The target is a DUF305 domain-containing protein from Limnobacter.

Target sequence: MMTYGSLFTKKMPLLFSIALSAFSLSVSAQDIQRIPEITQTEAISGASNFAQAMDNSMNIMNAGMSQAPMNGDPDHDFASMMIPHHQGAVNMAKAELLFGKNPVLRRLAQEIIVTQNSEISVMQSELGVASAETPPHNTSTHKE

Starting minibinder sequence: SIEEQQKENREKIARIFELFLDMVDDGEIKTVPELKAHLQVVAMIIELIKGGDPVLIEVLSKLKKVLADPKITKEEIVKSVKEFIKILRQ

Modelled complex:
């Protein structure tokens, strides 16, 4: 039987607190940057050159991927991770169109945007469809 | 300056429209839905960089009418894009 003793409690909470603190710190950092649509706008509109646009796009992508919700279902977790990844690729392709000169790469960038925006839409829809197919566990309102 | 940045942005958009026309000419995009999907990319980029530039605002407004027209033909799309390039470089 674990005693109420503070030393053992401190060790166990400390170990779990370190893991929870690391998780909490990660969640807190991602909460600050969890408005991807506004941030996606700033990736390009706030950049004065290609290097800035690429750096901004990478930072937003990494934040979105770090904040991606994970529940252990491979289908859910794939879509949740790949949406911010694709958004980053789309922003990088927009930077190529605005700053690049190579006609082959610029045509590729145009196609990347068209294709990956469509893929984002599919993944968002499938995440919504999966949620709709399991509503009984959820007393959800707009506040969730 | 704001005027210099606006001129640069207009030229960047004109070059993206030219890329679109090259893709149509080369047969990389062929159907009206494909043309509209690629022009939607240009509309998104204009939204991001137009700020208060009245020339970009005008081109965007006209482009949105092209995208919204269910009866528009490929030839009419190409003609409109050539007009947009002229407006951007006026």
């Amino acid at each position: 039987m674990m005693t109420y003793g503070s030393l053992f409690t401190k060790k166990m909470p400390l170990l779990f607190s370190i893991a929870l603190s690391a998780f909490s710190l990660s969640v807190s950092a991602q909460d600050i940057q969890r408005i991807p649509e506004i941030t996606q706008t700033e990736a390009i509109s706030g950049a004065s050159n290609f290097a800035q646009a690429m750096d901004n796009s990478m930072n937003i992508m990494n934040a979105g991927m770090s904040q991606a919700p994970m529940n252990g279902d491979p289908d859910h977790d794939f879509a949740s991770m790949m949406i911010p990844h694709h958004q980053g690729a789309v922003n990088m392709a927009k930077a190529e169109l605005l700053f690049g000169k190579n006609p082959v790469l610029r045509r590729l960038a145009q196609e990347i945007i068209v294709t990956q925006n469509s893929e984002i839409s599919v993944m968002q829809s499938e995440l919504g469809v999966a949620s709709a197919e399991t509503p009984p566990h959820n007393t959800s309102t707009h506040k969730e | 300056s704001i005027e210099e940045q606006q001129k640069e942005n207009r030229e960047k958009i004109a070059r993206i429209f030219e890329l679109f026309l090259d893709m149509v000419d080369d047969g990389e995009i062929k159907t009206v839905p494909e043309l509209k999907a690629h022009l939607q990319v240009v509309a998104m980029i204009i939204e991001l960089i137009k700020g208060g530039d009245p020339v970009l605002i005008e081109v965007l407004s006209k482009l949105k009418k092209v995208l919204a027209d269910p009866k528009i033909t490929k030839e009419e799309i190409v003609k409109s894009v050539k007009e947009f390039i002229k407006i951007l470089r006026q």

All structures and binding effects described here are computed, not measured.

## Variant 1

Glutamine in place of the binder's Arg15, phenylalanine in place of Glu28 and histidine in place of Leu48 are together predicted to be strongly deleterious. In the starting design, Arg15 hydrogen-bonds to the backbone of target Gly100, Glu28 forms a salt bridge with target Arg107, and Leu48 rests against target Thr41, Ile44 and Lys94. The variant has no reliably modelled pose, and the three effects cannot be separated. The starting design remains the template, the best design so far, on which each variant is built.

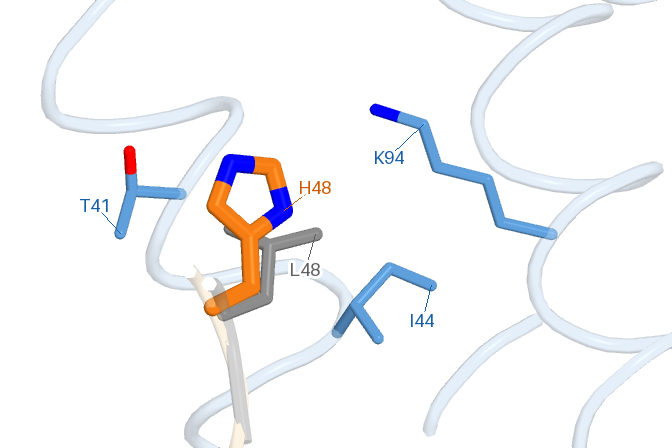
Histidine (orange) in place of Leu48 (gray), overlaid on the template's pose, with target Thr41, Ile44 and Lys94 in blue. Each close-up shows one of several predicted models, with close polar atoms joined by dashes; some don't hold up in repeat predictions, and the text doesn't count them.

## Variant 2

With tryptophan in place of Ile45, predicted binding is much weaker. Ile45, on the binder's second helix, sits against target Lys94, Leu97 and Leu98. The bulky indole probably does not fit there, though the variant's placement is too uncertain to confirm a clash.

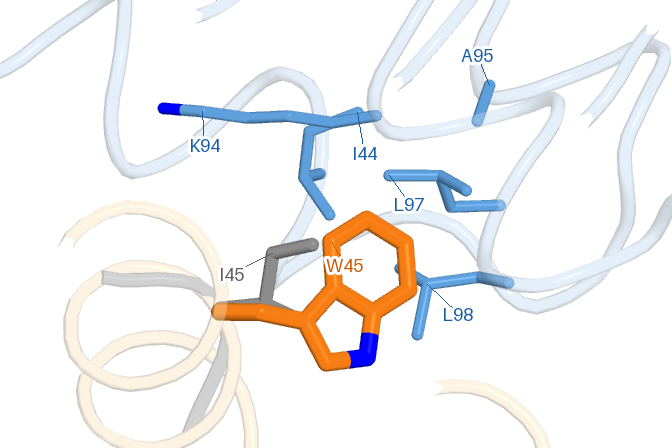
Tryptophan in place of Ile45, overlaid on the template's pose near target Lys94, Leu97 and Leu98.

## Variant 3

Glutamate in place of Asp22, with glutamine in place of both Asp26 and His38, is computed to be highly unfavorable. In the template, Asp22 only grazes target Arg107, while Asp26 forms a salt bridge with it. His38 lies against target Gln110, Glu111 and Val114, with hydrogen bonds to the first two. No dependable pose emerges, but losing the charge of Asp26 or the fit of His38 could each be costly.

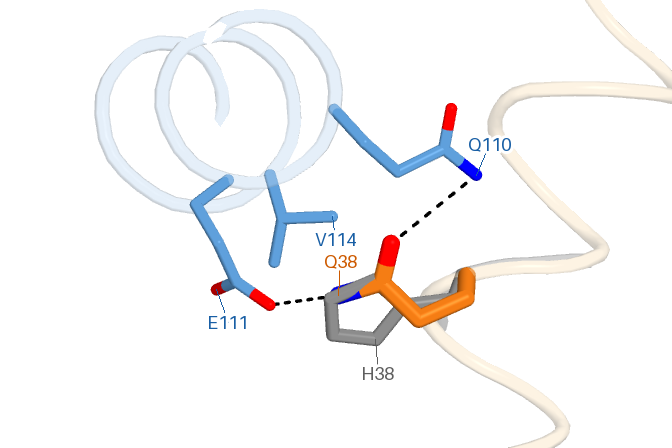
Glutamine in place of His38, with target Gln110, Glu111 and Val114.

## Variant 4

Serine in place of Asp22, arginine in place of Met23 and asparagine in place of Leu48 are expected to reduce affinity sharply. Met23, on the binder's first helix, lies across target Arg107, Gln110 and Glu111. An arginine there might repel Arg107, but two other substitutions and an unresolved pose leave the cause open.

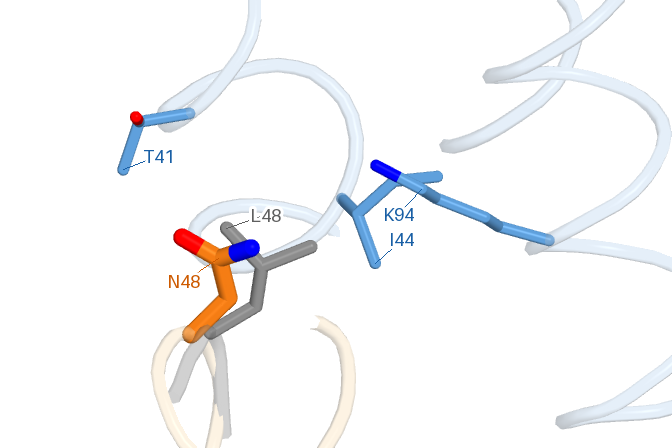
Asparagine in place of Leu48, overlaid on the template's pose near target Thr41, Ile44 and Lys94.

## Variant 5

Methionine in place of Leu19 is predicted to be deleterious. Leu19, on the first helix, nestles against target Arg106 and Arg107, whose long side chains offer nonpolar surface as well as charge. The variant cannot be placed with confidence; branched leucine may suit that surface better than flexible methionine.

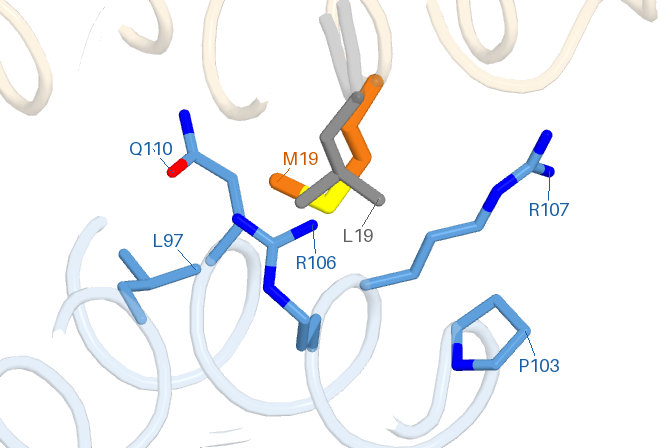
Methionine in place of Leu19, with target Arg106 and Arg107.

## Variant 6

Lysine in place of Arg15, glutamate in place of Met44 and arginine in place of Ile45 make predicted binding far weaker. In the template, Arg15 bonds to target Gly100 and Met44 just brushes target Asn117. Arginine at position 45 would bring positive charge to target Lys94 and the leucines beside it. That is a plausible penalty, but there is no trustworthy pose and no substitution is isolated.

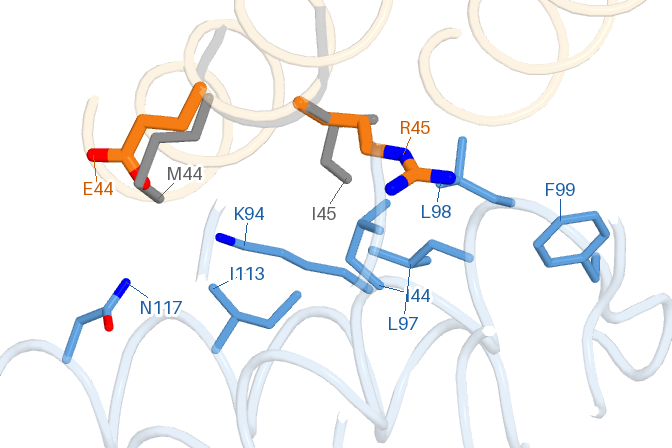
Arginine in place of Ile45 and glutamate in place of Met44, overlaid on the template's pose near target Lys94, Leu97, Leu98 and Asn117.

## Variant 7

Lysine in place of Leu48 is computed to be very unfavorable. The leucine, on the second helix, touches target Thr41, Ile44 and Lys94. The new contacts are uncertain, but repulsion between the added lysine and target Lys94 is a reasonable inference.

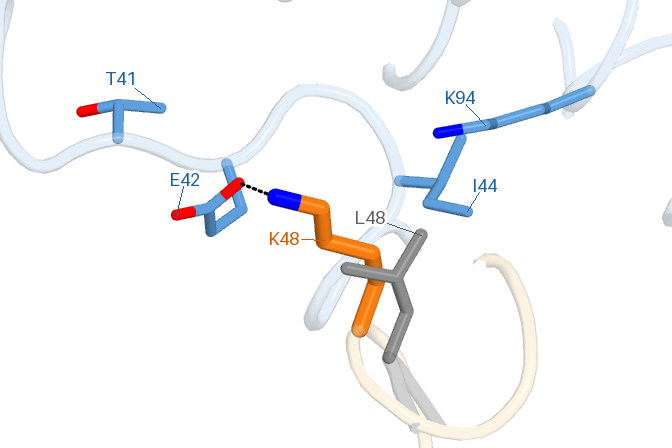
Lysine in place of Leu48, with target Thr41, Ile44 and Lys94.

## Variant 8

Phenylalanine in place of Met23 is expected to reduce affinity. Methionine can bend along target Arg107, Gln110 and Glu111, which a rigid ring may be unable to do. No reliable pose is available to check this.

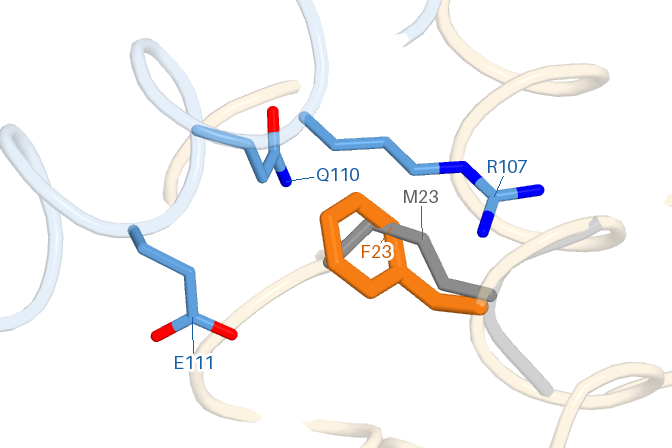
Phenylalanine in place of Met23, overlaid on the template's pose near target Arg107, Gln110 and Glu111.

## Variant 9

Glutamine in place of Leu19, valine in place of His38 and serine in place of Leu48 are predicted to be severely deleterious. Glutamine puts a polar group where leucine meets target Arg106 and Arg107, valine cannot form side-chain hydrogen bonds, and serine has less reach toward target Thr41 and Ile44. Any of these could contribute, and the binding mode is unresolved.

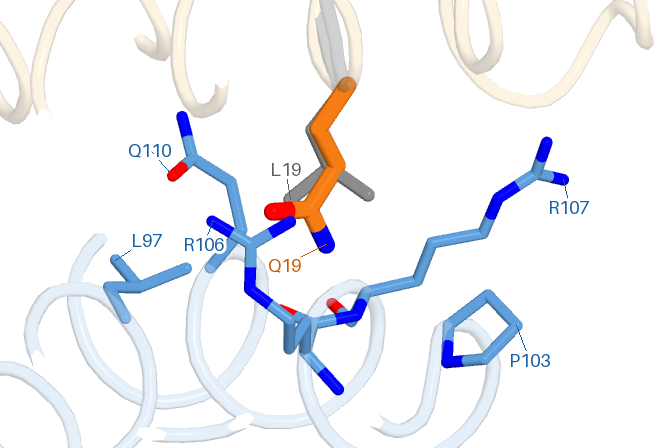
Glutamine in place of Leu19, overlaid on the template's pose near target Arg106 and Arg107.

## Variant 10

With leucine in place of both Asp22 and Met23, predicted binding is much weaker. Both positions face target Arg107, though Asp22 hardly reaches it. Removing a nearby negative charge or branching the side chain at position 23 may be responsible; the model settles on no clear pose.

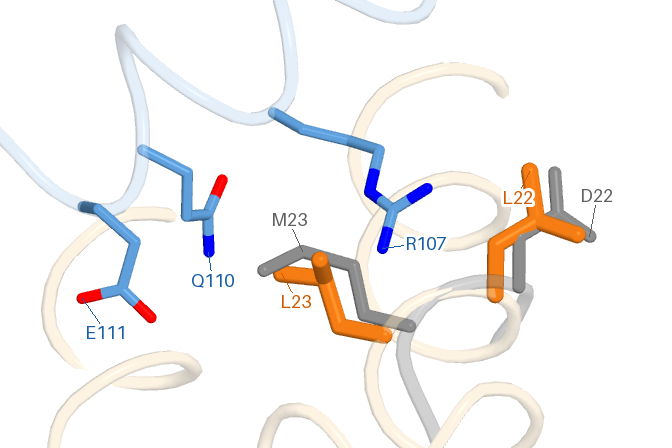
Leucine in place of Met23 and Asp22, with target Arg107, Gln110 and Glu111.

## Variant 11

Phenylalanine in place of Arg15, leucine in place of Ile16 and glutamate in place of Ile29 are computed to be strongly unfavorable. Phenylalanine cannot supply arginine's hydrogen bond to target Gly100, and leucine reshapes the side chain that meets target Leu97. Loop residue Ile29 skims target Glu111, so a glutamate there could be repelled. Without a credible pose these remain possibilities, and the template is still the starting design.

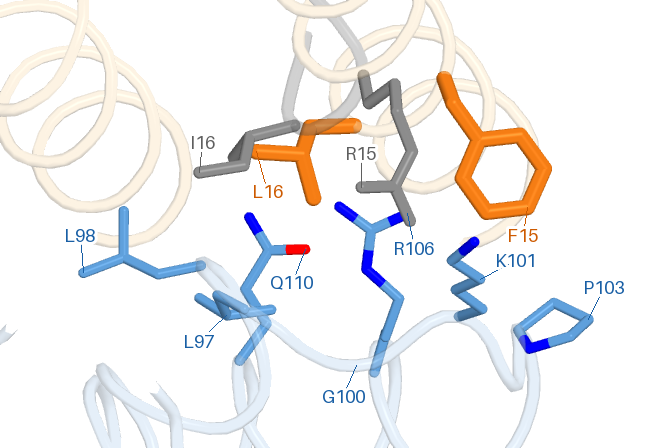
Leucine in place of Ile16 and phenylalanine in place of Arg15, with target Leu97, Gly100 and Arg106.

## Variant 12

Alanine in place of Glu4 and glutamate in place of Met44 are expected to enhance affinity greatly. Where Met44 only brushes target Asn117, Glu44 hydrogen-bonds to it and forms a salt bridge with target Lys94. Position 4 has no lasting target contact before or after, so Glu44 is the likelier source of the gain, though it is not tested alone. Its presence in variant 6 suggests that the loss there comes from the accompanying substitutions. This variant becomes the template.

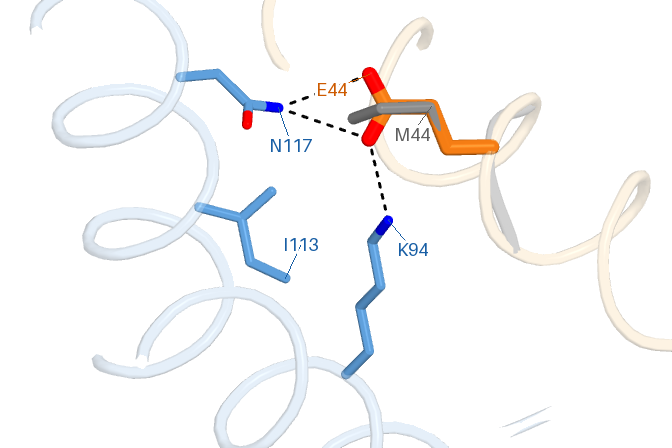
Glutamate in place of Met44, with the previous binder overlaid on the new pose near target Lys94, Ile113 and Asn117.

## Variant 13

Asparagine in place of His38, threonine in place of Val42 and asparagine in place of Lys71 are predicted to be beneficial. Asn38 keeps the backbone hydrogen bond with target Gln110 and gains a further hydrogen bond to that residue. It gives up histidine's packing against target Gln110 and Val114 and its bond to target Glu111, which binder Met23 also stops touching.

Thr42 loses valine's marginal contact with target Gln110, and loop position 71 has no steady contact in either form. The small amide at position 38 may be a better partner for Gln110, but the gain belongs to the set. All three substitutions enter the template.

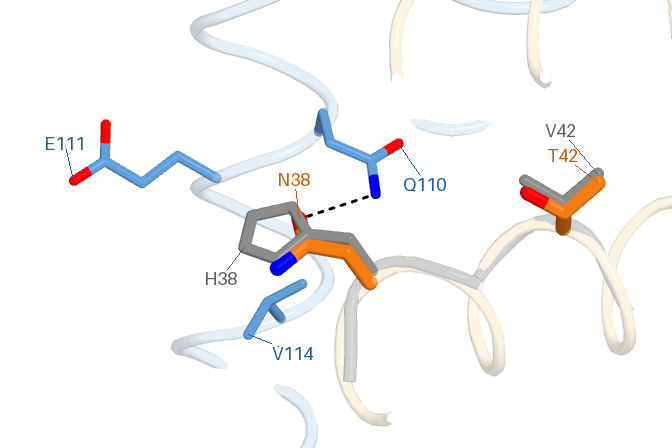
Asparagine in place of His38 and threonine in place of Val42, with target Gln110, Glu111 and Val114.

## Variant 14

Threonine in place of Lys30 is predicted to be neutral. Neither residue makes a stable target contact from this loop. Elsewhere, a backbone hydrogen bond appears between binder Asp22 and target Arg107, without evident benefit. The template keeps Lys30.

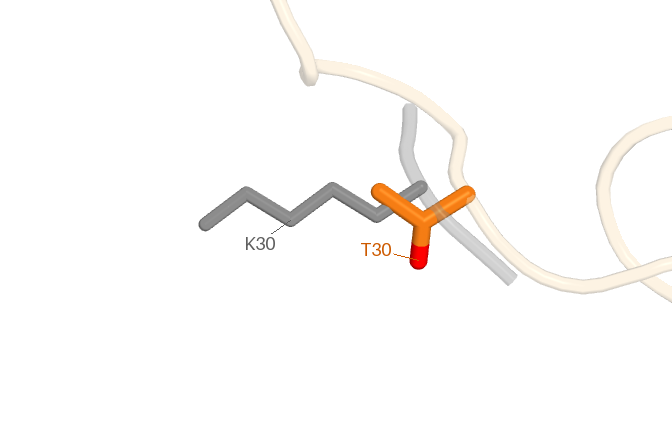
Threonine in place of Lys30, with no target residue near enough to show.

## Variant 15

With aspartate in place of Leu48, predicted binding is stronger. Asp48 loses leucine's contact with target Thr41, stays against target Ile44 and gains a salt bridge with target Lys94. Binder Val41 also picks up target Val114, while binder Arg15 comes near the like-charged target Lys101.

Charge complementarity would explain why aspartate helps where lysine hurts. The earlier variants with histidine, asparagine or serine here also lack this negative charge, although they carry other substitutions. Asp48 joins the template.

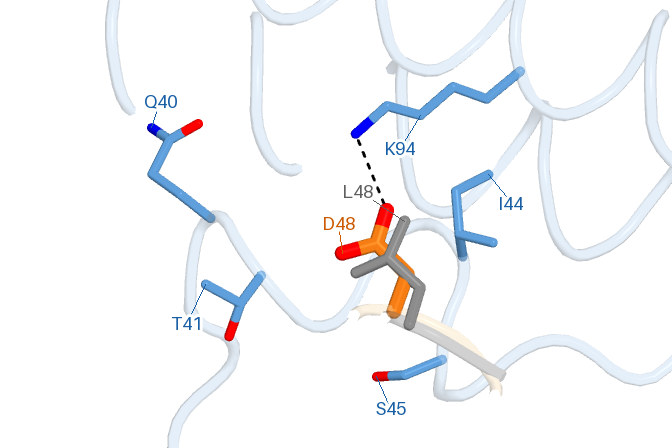
Aspartate in place of Leu48, with target Thr41, Ile44 and Lys94.

## Variant 16

Serine in place of both Ile16 and Glu44 is computed to be unfavorable. Ser16 loses the nonpolar contact with target Leu97 and only grazes target Arg106. Ser44 hydrogen-bonds to target Lys94, but the salt bridge and the bond to target Asn117 are gone, and binder Val41 no longer meets target Val114. Either substitution could account for the loss, and neither is kept.

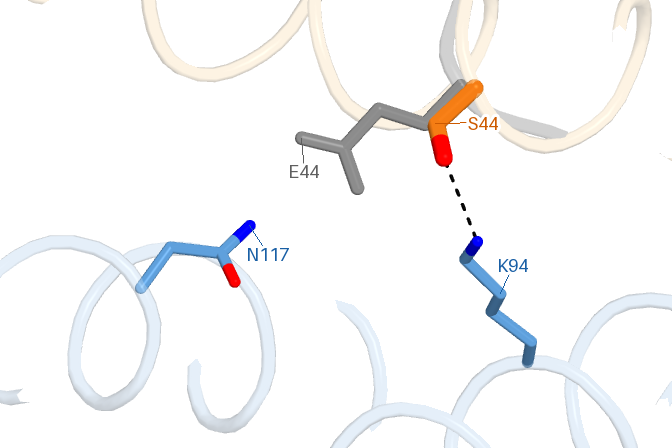
Serine in place of Glu44, with target Lys94 and Asn117.

## Final design

The best design is variant 15, whose predicted binding is far stronger than that of the start, with a confidently modelled interface. It carries Ala4, Asn38, Thr42, Glu44, Asp48 and Asn71.

Final sequence: SIEAQQKENREKIARIFELFLDMVDDGEIKTVPELKANLQVTAEIIEDIKGGDPVLIEVLSKLKKVLADPNITKEEIVKSVKEFIKILRQ

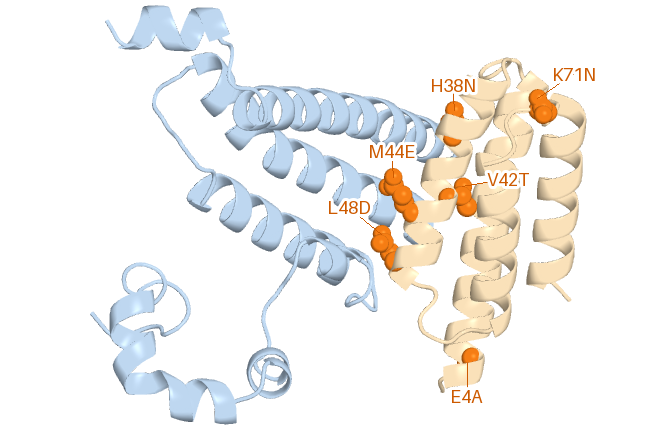
The final complex, with the target in pale blue, the binder in pale orange and side chains that differ from the start as orange spheres.

## What the predictions favor

The predictions favor a closely fitted nonpolar center flanked by acidic residues. Binder Ile16, Ile45, Ile49 and Lys12 cover target Leu97 and Leu98, while Val41 meets target Gln110, Ile113 and Val114. Binder Leu19 and Met23 lie along target Arg106, Arg107 and Gln110. Medium-sized aliphatic side chains appear best suited here, and their shape seems to matter.

On one flank, carboxylates at binder positions 44 and 48 pair with target Lys94, and Glu44 also reaches target Asn117. On the other, binder Asp26 and Glu28 pair with target Arg107. Hydrogen bonds come from a small amide at position 38 facing target Gln110, and from Arg15 facing the backbone of target Gly100. Of these polar positions, only 48 is tested on its own, so the other preferences are less certain.

The clearest things to avoid are tryptophan at position 45 and lysine at position 48, which suggests keeping extra bulk and positive charge away from target Lys94 and its neighboring leucines. Even methionine at position 19 or phenylalanine at position 23, though still nonpolar, weakens predicted binding.